A helical protein surface that mixes exposed hydrocarbon with amides and acids poses a chemical problem: a partner has to cover the greasy side chains without stranding the polar ones. Here that surface belongs to a thioredoxin family protein from Listeria, and the partner is a nanobody. All structures and binding effects that follow are computed, not measured.

The target sequence: MEIWQKTQFEQQLAERRDFILYFYTPTCGVCQLAGQLIEFVEAAQPERHFAKADLNFFPDVAEQHHIRSVPALLKYQNGQLQKISYELNNVTSIFEFVTAD

The starting nanobody: QVQLVESGGGLVQAGGSLRLSCAASGSKLDKTDAGWYRQAPGKQRELVAAIFPGDETFYADSVKGRFTLSRDNAKNTVYLQMNSLKPEDTAVYYCNVEEGRHYWGQGTQVTVSS

Predicted starting complex, target first:
């Protein structure tokens, strides 16, 4: 997964892009596993744009969207947040979240 | 260059078993993330099972308890044991290895008749 800074995220919003964004923090013990499972799903979804970002650098996004914890997976369509998942220890749940349009 | 060759597919009746093999060359599987994917006609390719270097395994909900992923490091091969097969398991099965990038085999057809 590509690692985003805030400027890349803002550019994607400005361009009204579709993307899947994974939020983690360096102190999150289960985030490594969640990230690995998301990468297996990414491999089956080459037409979708996946990225990850450290939520510590996105306090405005966390506040505005009421992100409760990490790991968190966000789906954007046309630059608009559609849904958030915290069920990131099950590959079927991740796949269904990513592929439900 | 990494090459993956899947084998073991075929036609089987519902309730039957098959064992898929993925033989790798150009990479050592004991240090890589590996997985099995499947794609049915008109559907997206989906992850079936994954194995990490520590031999921790993960399965799609639809196959838990029926499929078992294993690795034989001496043969540099990953196996998928498929038991209690159902018609909905009919698909082309693909092996995948992640080593800097994702490598795919050509696939092996599994057909489960009722």
């Amino acid at each position: 997964m590509e690692i985003w800074q805030k400027t890349q995220f803002e550019q994607q919003l400005a361009e009204r892009r579709d993307f899947i964004l994974y939020f983690y923090t360096p102190t999150c013990g289960v985030c490594q596993l969640a990230g690995q499972l998301i990468e297996f799903v990414e491999a089956a979804q080459p037409e979708r744009h996946f990225a990850k970002a450290d939520l510590n650098f996105f306090p405005d996004v966390a506040e505005q969207h009421h992100i409760r914890s990490v790991p968190a997976l966000l789906k954007y369509q046309n630059g608009q947040l559609q849904k958030i998942s915290y069920e990131l220890n099950n590959v079927t749940s991740i796949f269904e979240f990513v592929t439900a349009d | 260059q990494v090459q993956l060759v899947e084998s073991g597919g075929g036609l089987v009746q519902a309730g039957g078993s098959l064992r898929l093999s993925c033989a790798a060359s150009g990479s050592k599987l004991d240090k890589t993330d590996a997985g099995w994917y499947r794609q049915a006609p008109g559907k997206q390719r989906e992850l079936v099972a994954a194995i990490f270097p520590g031999d921790e395994t993960f399965y799609a909900d639809s196959v838990k308890g029926r499929f078992t992923l294993s690795r034989d490091n001496a043969k540099n091969t990953v196996y998928l044991q498929m038991n209690s097969l159902k018609p909905e398991d009919t698909a082309v099965y693909y092996c995948n290895v992640e080593e800097g990038r994702h490598y795919w085999g050509q696939g092996t057809q599994v057909t489960v008749s009722s």

Numbering runs sequentially along each chain rather than by an antibody scheme. In the starting model, binder residues Asp33, Tyr37, Leu47, Ala50 and Phe52 surround the target's Phe40. The binder's Phe58 lies against target Leu33 and Leu37, while its His102 and Trp104 rest on target Ala43. Framework residues Gln44 and Asp61 add hydrogen bonds. This design is the first incumbent, the best so far, and every swap is made in the binder.

Let's talk about D33G+F52Y+Y59W+H102F. It is predicted to hurt binding badly. The variant has no reliable docked position, so its new contacts cannot be read. Glycine removes a side chain that touched target Phe40, and tyrosine adds a hydroxyl to the ring covering target Gln36, Leu37 and Phe40. Either could be costly, as could the larger rings at 59 and 102.

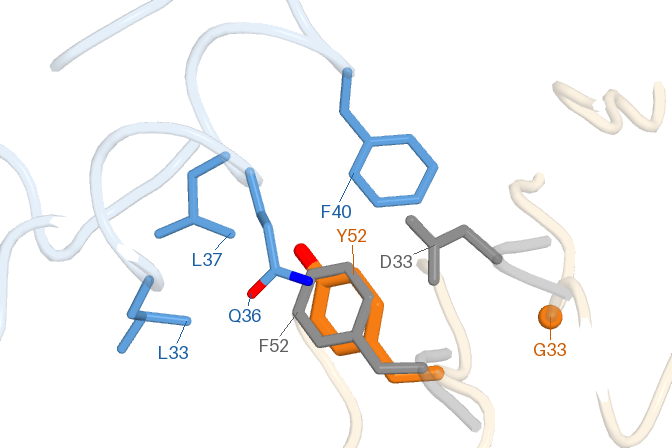
F52Y and D33G on the earlier pose near target Gln36, Leu37 and Phe40, with old side chains gray, new ones orange and target residues blue. Only one of the repeated predictions is pictured each time, with dashes for its possible hydrogen bonds; some don't hold up in repeat predictions, and the text doesn't count them.

Within the binder, the K28I+D33N+A34S+H102S change sharply decreases predicted affinity. The model cannot place this variant with confidence. Lys28 had no lasting contact and Ala34 only grazed target Phe40, but Asp33 and His102 both sat against the target, so there are several suspects.

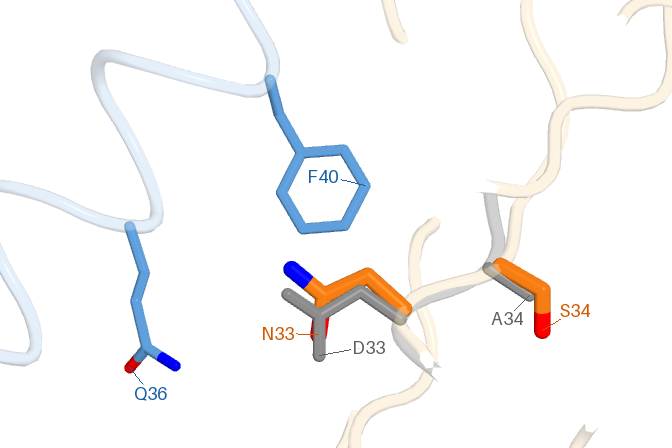
D33N and A34S on the earlier pose, beside target Gln36 and Phe40.

If the binder undergoes K28I+L29F+D33N+A34S, its complex is expected to form far less readily. Docking is again uncertain, this time with His102 intact. Neither Lys28 nor Leu29 held on to the target, so any harm from those swaps may come through the shape of CDR1.

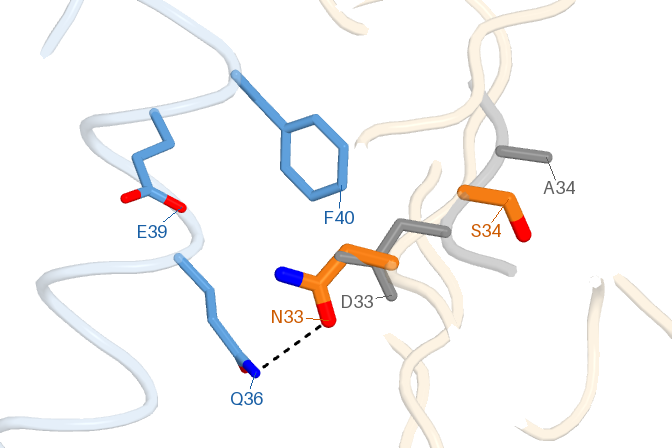
D33N and A34S with target Gln36, Glu39 and Phe40.

Computed for G35E+A50S+F58Y+Y59R: much weaker binding. No dependable pose emerges. Binder Gly35 and Ala50 border target Phe40, and Phe58 covers the target's leucines. A carboxylate and new hydroxyls would plausibly be expensive to bury against so much hydrocarbon.

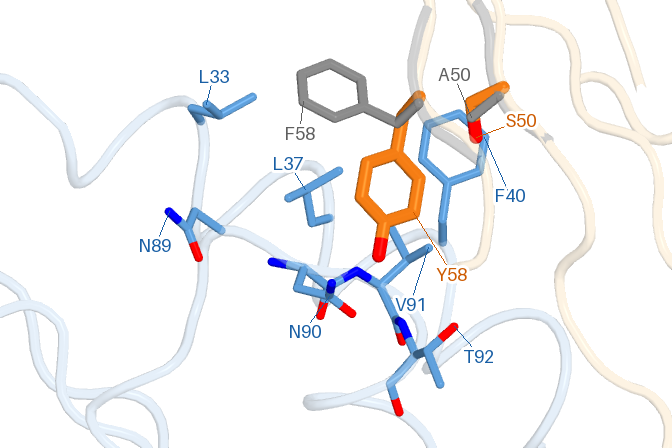
F58Y and A50S on the earlier pose, near target Leu33, Leu37, Phe40 and Val91.

Should the binder carry D33N+A34S+T57I+F58N, its predicted affinity will fall steeply. The variant finds no settled position. Thr57 was not a steady contact, but Phe58 was, and a small amide seems a poor cover for target Leu33 and Leu37. The CDR1 swaps, shared with earlier losers, may also contribute.

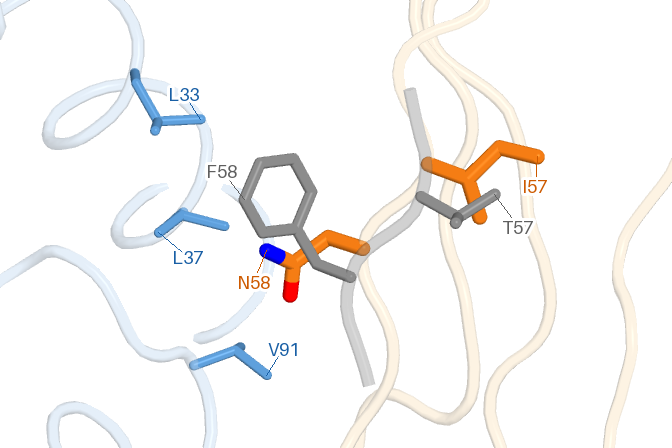
F58N and T57I with target Leu33, Leu37 and Val91.

E98M+H102S is a large predicted loss for binding. The placement becomes unreliable. In CDR3, Glu98 had no steady partner, while serine gives up the histidine ring that lay on target Ala43. That lost surface may matter in this background, though the swaps are not tested separately.

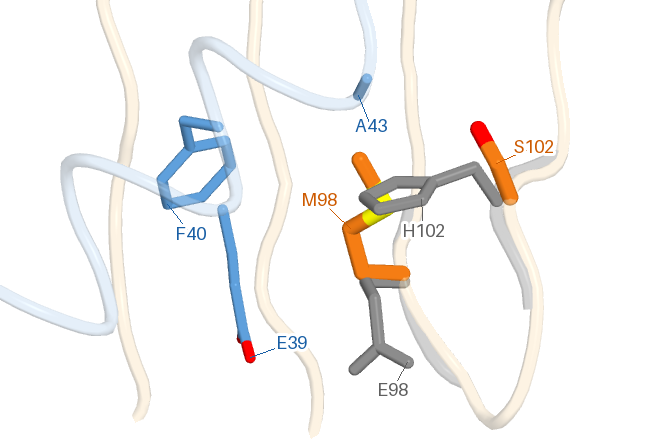
E98M and H102S on the earlier pose, near target Glu39, Phe40 and Ala43.

Now consider D33I+A34V+G35N+Y59I. The model says it greatly hurts binding, and offers no trustworthy pose. The CDR1 swaps all border target Phe40, where branched side chains and an amide in place of glycine may crowd the ring. Tyr59 only brushed target Val91.

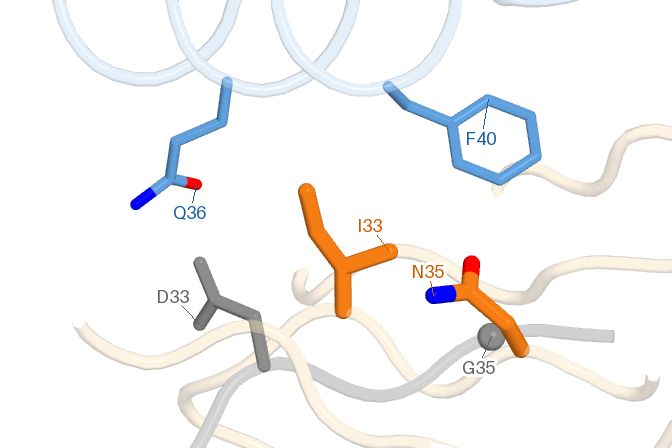
D33I and G35N beside target Gln36 and Phe40.

The G35M+A50I change markedly decreases computed affinity. Both swaps add hydrophobic bulk next to target Phe40, which looks like a chemical match, yet the variant does not dock convincingly. I suspect that the small Gly35 and Ala50 provide the space the ring occupies.

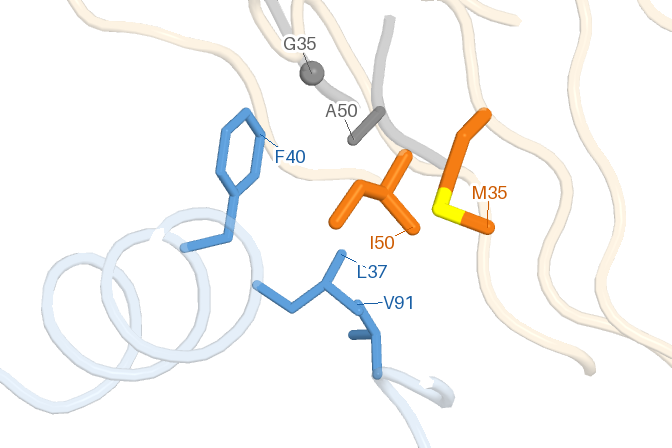
A50I and G35M with target Leu37, Phe40 and Val91.

With D33N+F58N+E99M+H102S, the complex is predicted to form much less readily. Its geometry is unresolved. Glu99 had no regular contact, but the variant gives up both the ring on the target's leucines and the ring on target Ala43, probably a substantial loss of buried surface.

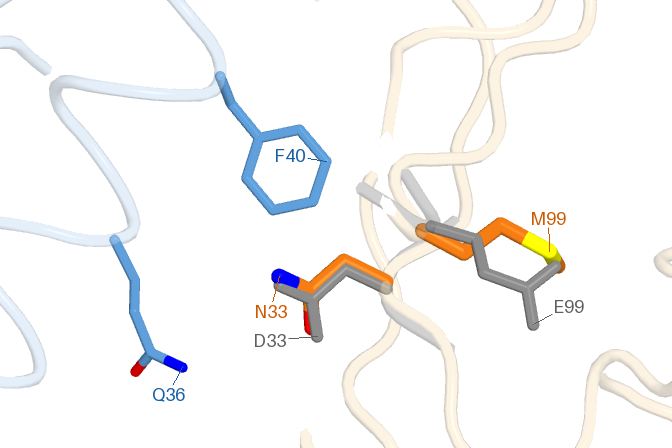
D33N and E99M on the earlier pose, with target Gln36 and Phe40.

Computed for A34T+H102Y: far weaker binding. No pose is credible. Tyrosine may be too long for the spot histidine held on target Ala43, or threonine may disturb CDR1. Every variant that alters Ala34 has lost, although it hardly reaches target Phe40, which could point to a structural role.

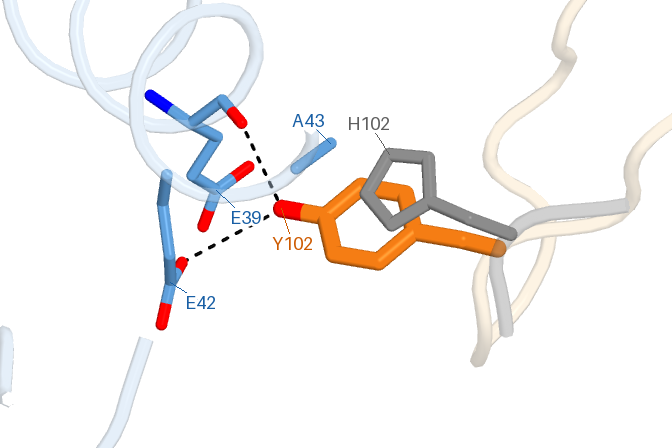
H102Y near target Glu39, Glu42 and Ala43.

Should the binder carry D33L+H102I, its modelled affinity will drop a long way. Aliphatic side chains replace polar ones against target Phe40 and Ala43, and the docking becomes doubtful. Making these contacts greasier is evidently not enough, and shape may count for more.

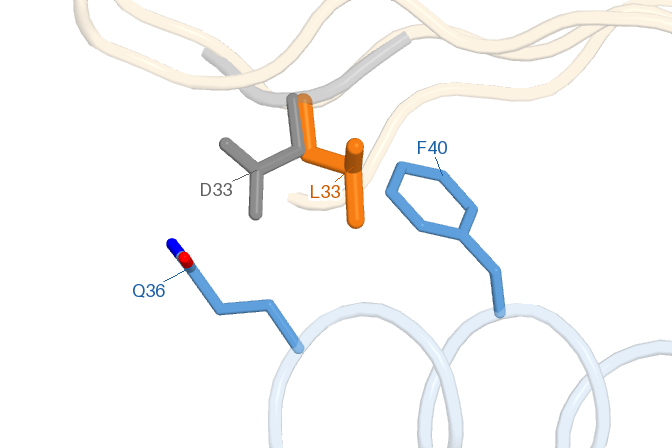
D33L on the earlier pose, beside target Gln36 and Phe40.

D33N+F58I is a predicted gain for binding. Asn33 keeps the contact with target Phe40 and adds a hydrogen bond to target Gln36, as suits an amide that can both donate and accept. Ile58 leaves target Leu33, keeps Leu37 and now reaches Phe40. Elsewhere, binder Gln44 meets target Thr99 and the backbone of binder Arg45 bonds to target Gln45, while binder Tyr37 loses its packing against Phe40.

D33N also appeared in several losers, so its effect probably depends on its companions. Both swaps carry forward in the new incumbent.

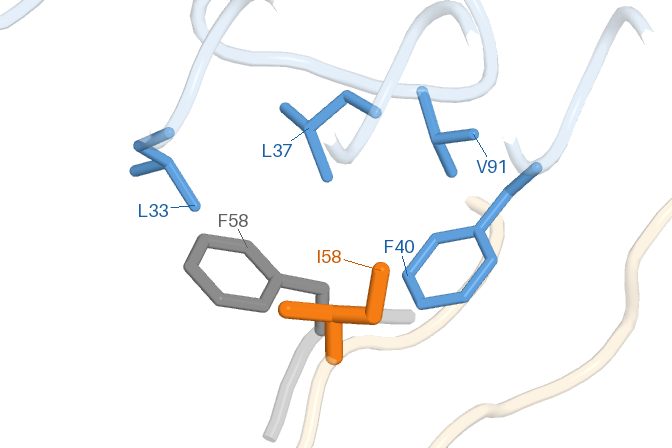
F58I among target Leu33, Leu37, Phe40 and Val91.

Take N33F+A50V+F52I+Y59F. It is expected to hurt binding severely, and the model loses track of the pose. Phenylalanine cannot make Asn33's hydrogen bond to target Gln36, valine enlarges Ala50, and isoleucine replaces the ring at 52. Together they probably reshape too much of the pocket around target Phe40.

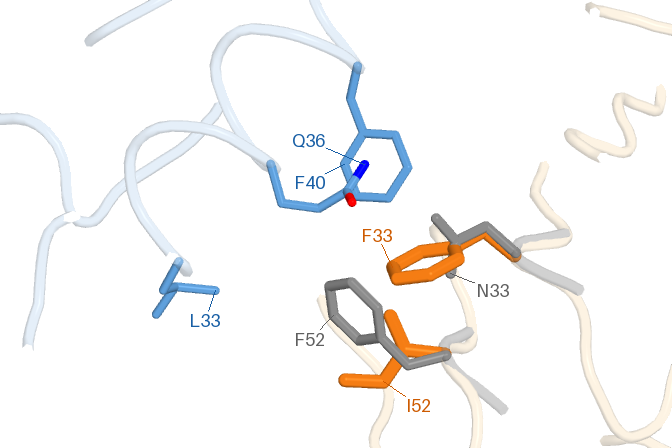
N33F and F52I on the earlier pose, near target Leu33, Gln36 and Phe40.

Within the binder, the D55G+E98M change increases predicted affinity. In the incumbent, Glu98 sits close to target Glu39, and neutral methionine likely helps by removing that repulsion. Neither Met98 nor Gly55 makes a steady contact here, and a contribution from D55G cannot be excluded.

The gain comes even though Asn33's hydrogen bond and the recently added contacts of binder Gln44 and Arg45 disappear. E98M lost earlier with a different partner and background. This variant becomes the incumbent.

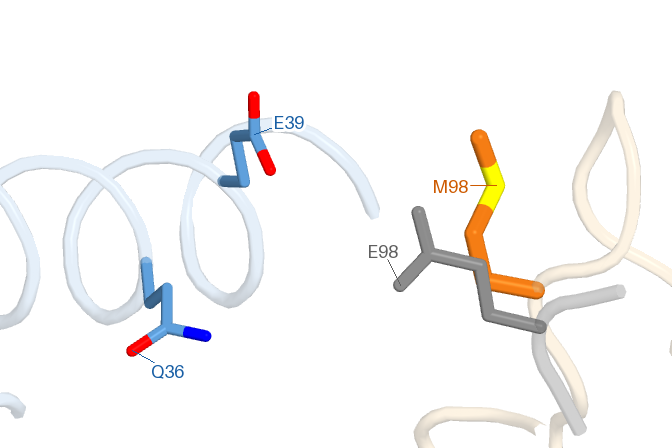
E98M with target Gln36 and Glu39.

If the binder undergoes N33I+A50L+I58V+Y59K, the modelled complex forms far less readily. It has no well-defined arrangement. Binder residues 33, 50 and 58 all touched target Phe40, so enlarging Ala50 while trimming Ile58 and replacing Asn33 may spoil the fit. Lysine also brings a charge near target Val91.

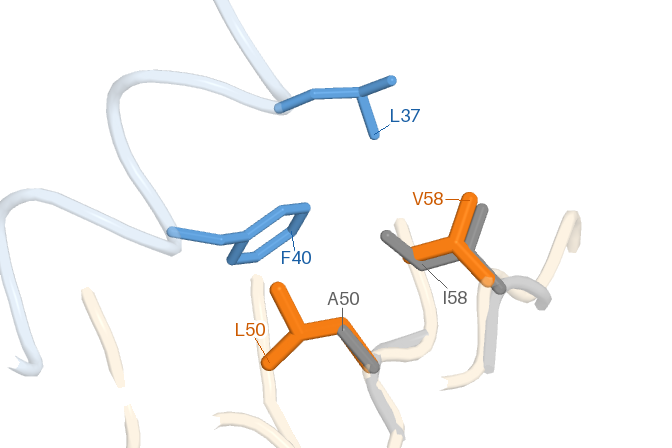
I58V and A50L on the earlier pose, beside target Leu37 and Phe40.

Computed for A50S+F52Y+I58L+Y59L: much weaker binding. These swaps look mostly conservative, but the pose cannot be pinned down. They add hydroxyls around target Phe40 and move the branch point of residue 58, which suggests that the pocket is sensitive to polarity, shape or both.

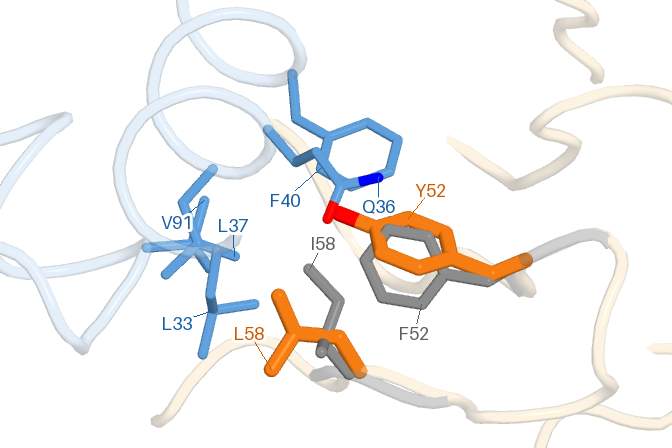
F52Y and I58L on the earlier pose, near target Gln36, Leu37 and Phe40.

Should the binder carry F52V+I58A, its predicted affinity will fall sharply. Here the contacts can be read. Val52 still touches target Gln36 and Phe40, but Ala58 lets go of Phe40 and only skims target Leu37 and Val91. Binder Glu56 picks up target Leu33, while binder Glu46 loses target Phe95. The smaller side chains probably leave the hydrophobic patch underfilled.

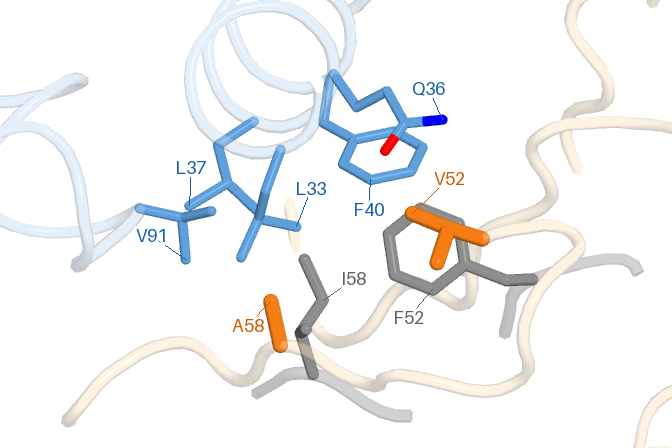
F52V and I58A with target Leu33, Gln36, Leu37, Phe40 and Val91.

T32N+P53A+E56G+H102S is a computed gain for binding. Positions 32, 53 and 56 have no steady target contact before or after. Ser102 only grazes target Ala43, where histidine rested, and binder Tyr37 loses its contact with that alanine too. The contacts do not explain the gain, though altered loop geometry or the removal of another acid might. H102S, present in earlier losers, is at least tolerated here, and the whole set carries forward.

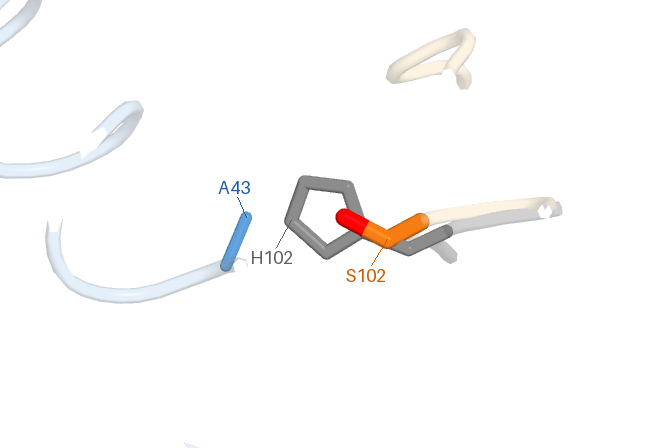
H102S next to target Ala43.

That variant is the best overall. It combines T32N+D33N+P53A+D55G+E56G+F58I+E98M+H102S, and is predicted to bind far better than the start, with a confidently modelled interface.

The final sequence: QVQLVESGGGLVQAGGSLRLSCAASGSKLDKNNAGWYRQAPGKQRELVAAIFAGGGTIYADSVKGRFTLSRDNAKNTVYLQMNSLKPEDTAVYYCNVMEGRSYWGQGTQVTVSS

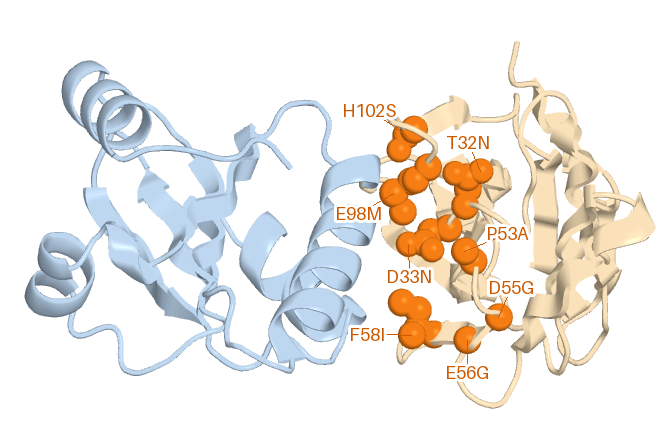
The final complex, with the target pale blue, the binder pale orange and the side chains that differ from the start as orange spheres.

The predictions favor a close-fitting, largely nonpolar pocket for target Phe40. In the final model the binder builds it from Asn33, Tyr37, Leu47, Ala50, Phe52, Ile58 and Met98. The favored choices are a neutral amide at 33, a small alanine at 50, an aromatic ring at 52 that also covers target Leu33 and Gln36, and isoleucine at 58 spanning target Leu37 and Phe40. At 98, near target Glu39, they favor an uncharged, hydrophobic side chain.

The binder's framework carries the rest. Tyr37 hydrogen-bonds to the backbone of target Phe40, Gln44 to target Gln45, and Asp61 to target Asn90 and Thr92. Binder Arg45, Glu46, Leu47 and Trp104 lie against target Ala44, Phe95, Val91 and Ala43, respectively. None of these framework positions was varied, so their alternatives are untested.

The predictions disfavor extra bulk at binder positions 34, 35 and 50, hydrophobic replacements at 33, hydroxyls or amides at 52 and 58, and shrinking those two together. Variants that changed Tyr59 also fared poorly. Because the swaps always came in groups, these preferences are inferences from combinations, and a swap that loses in one setting can belong to a better design in another.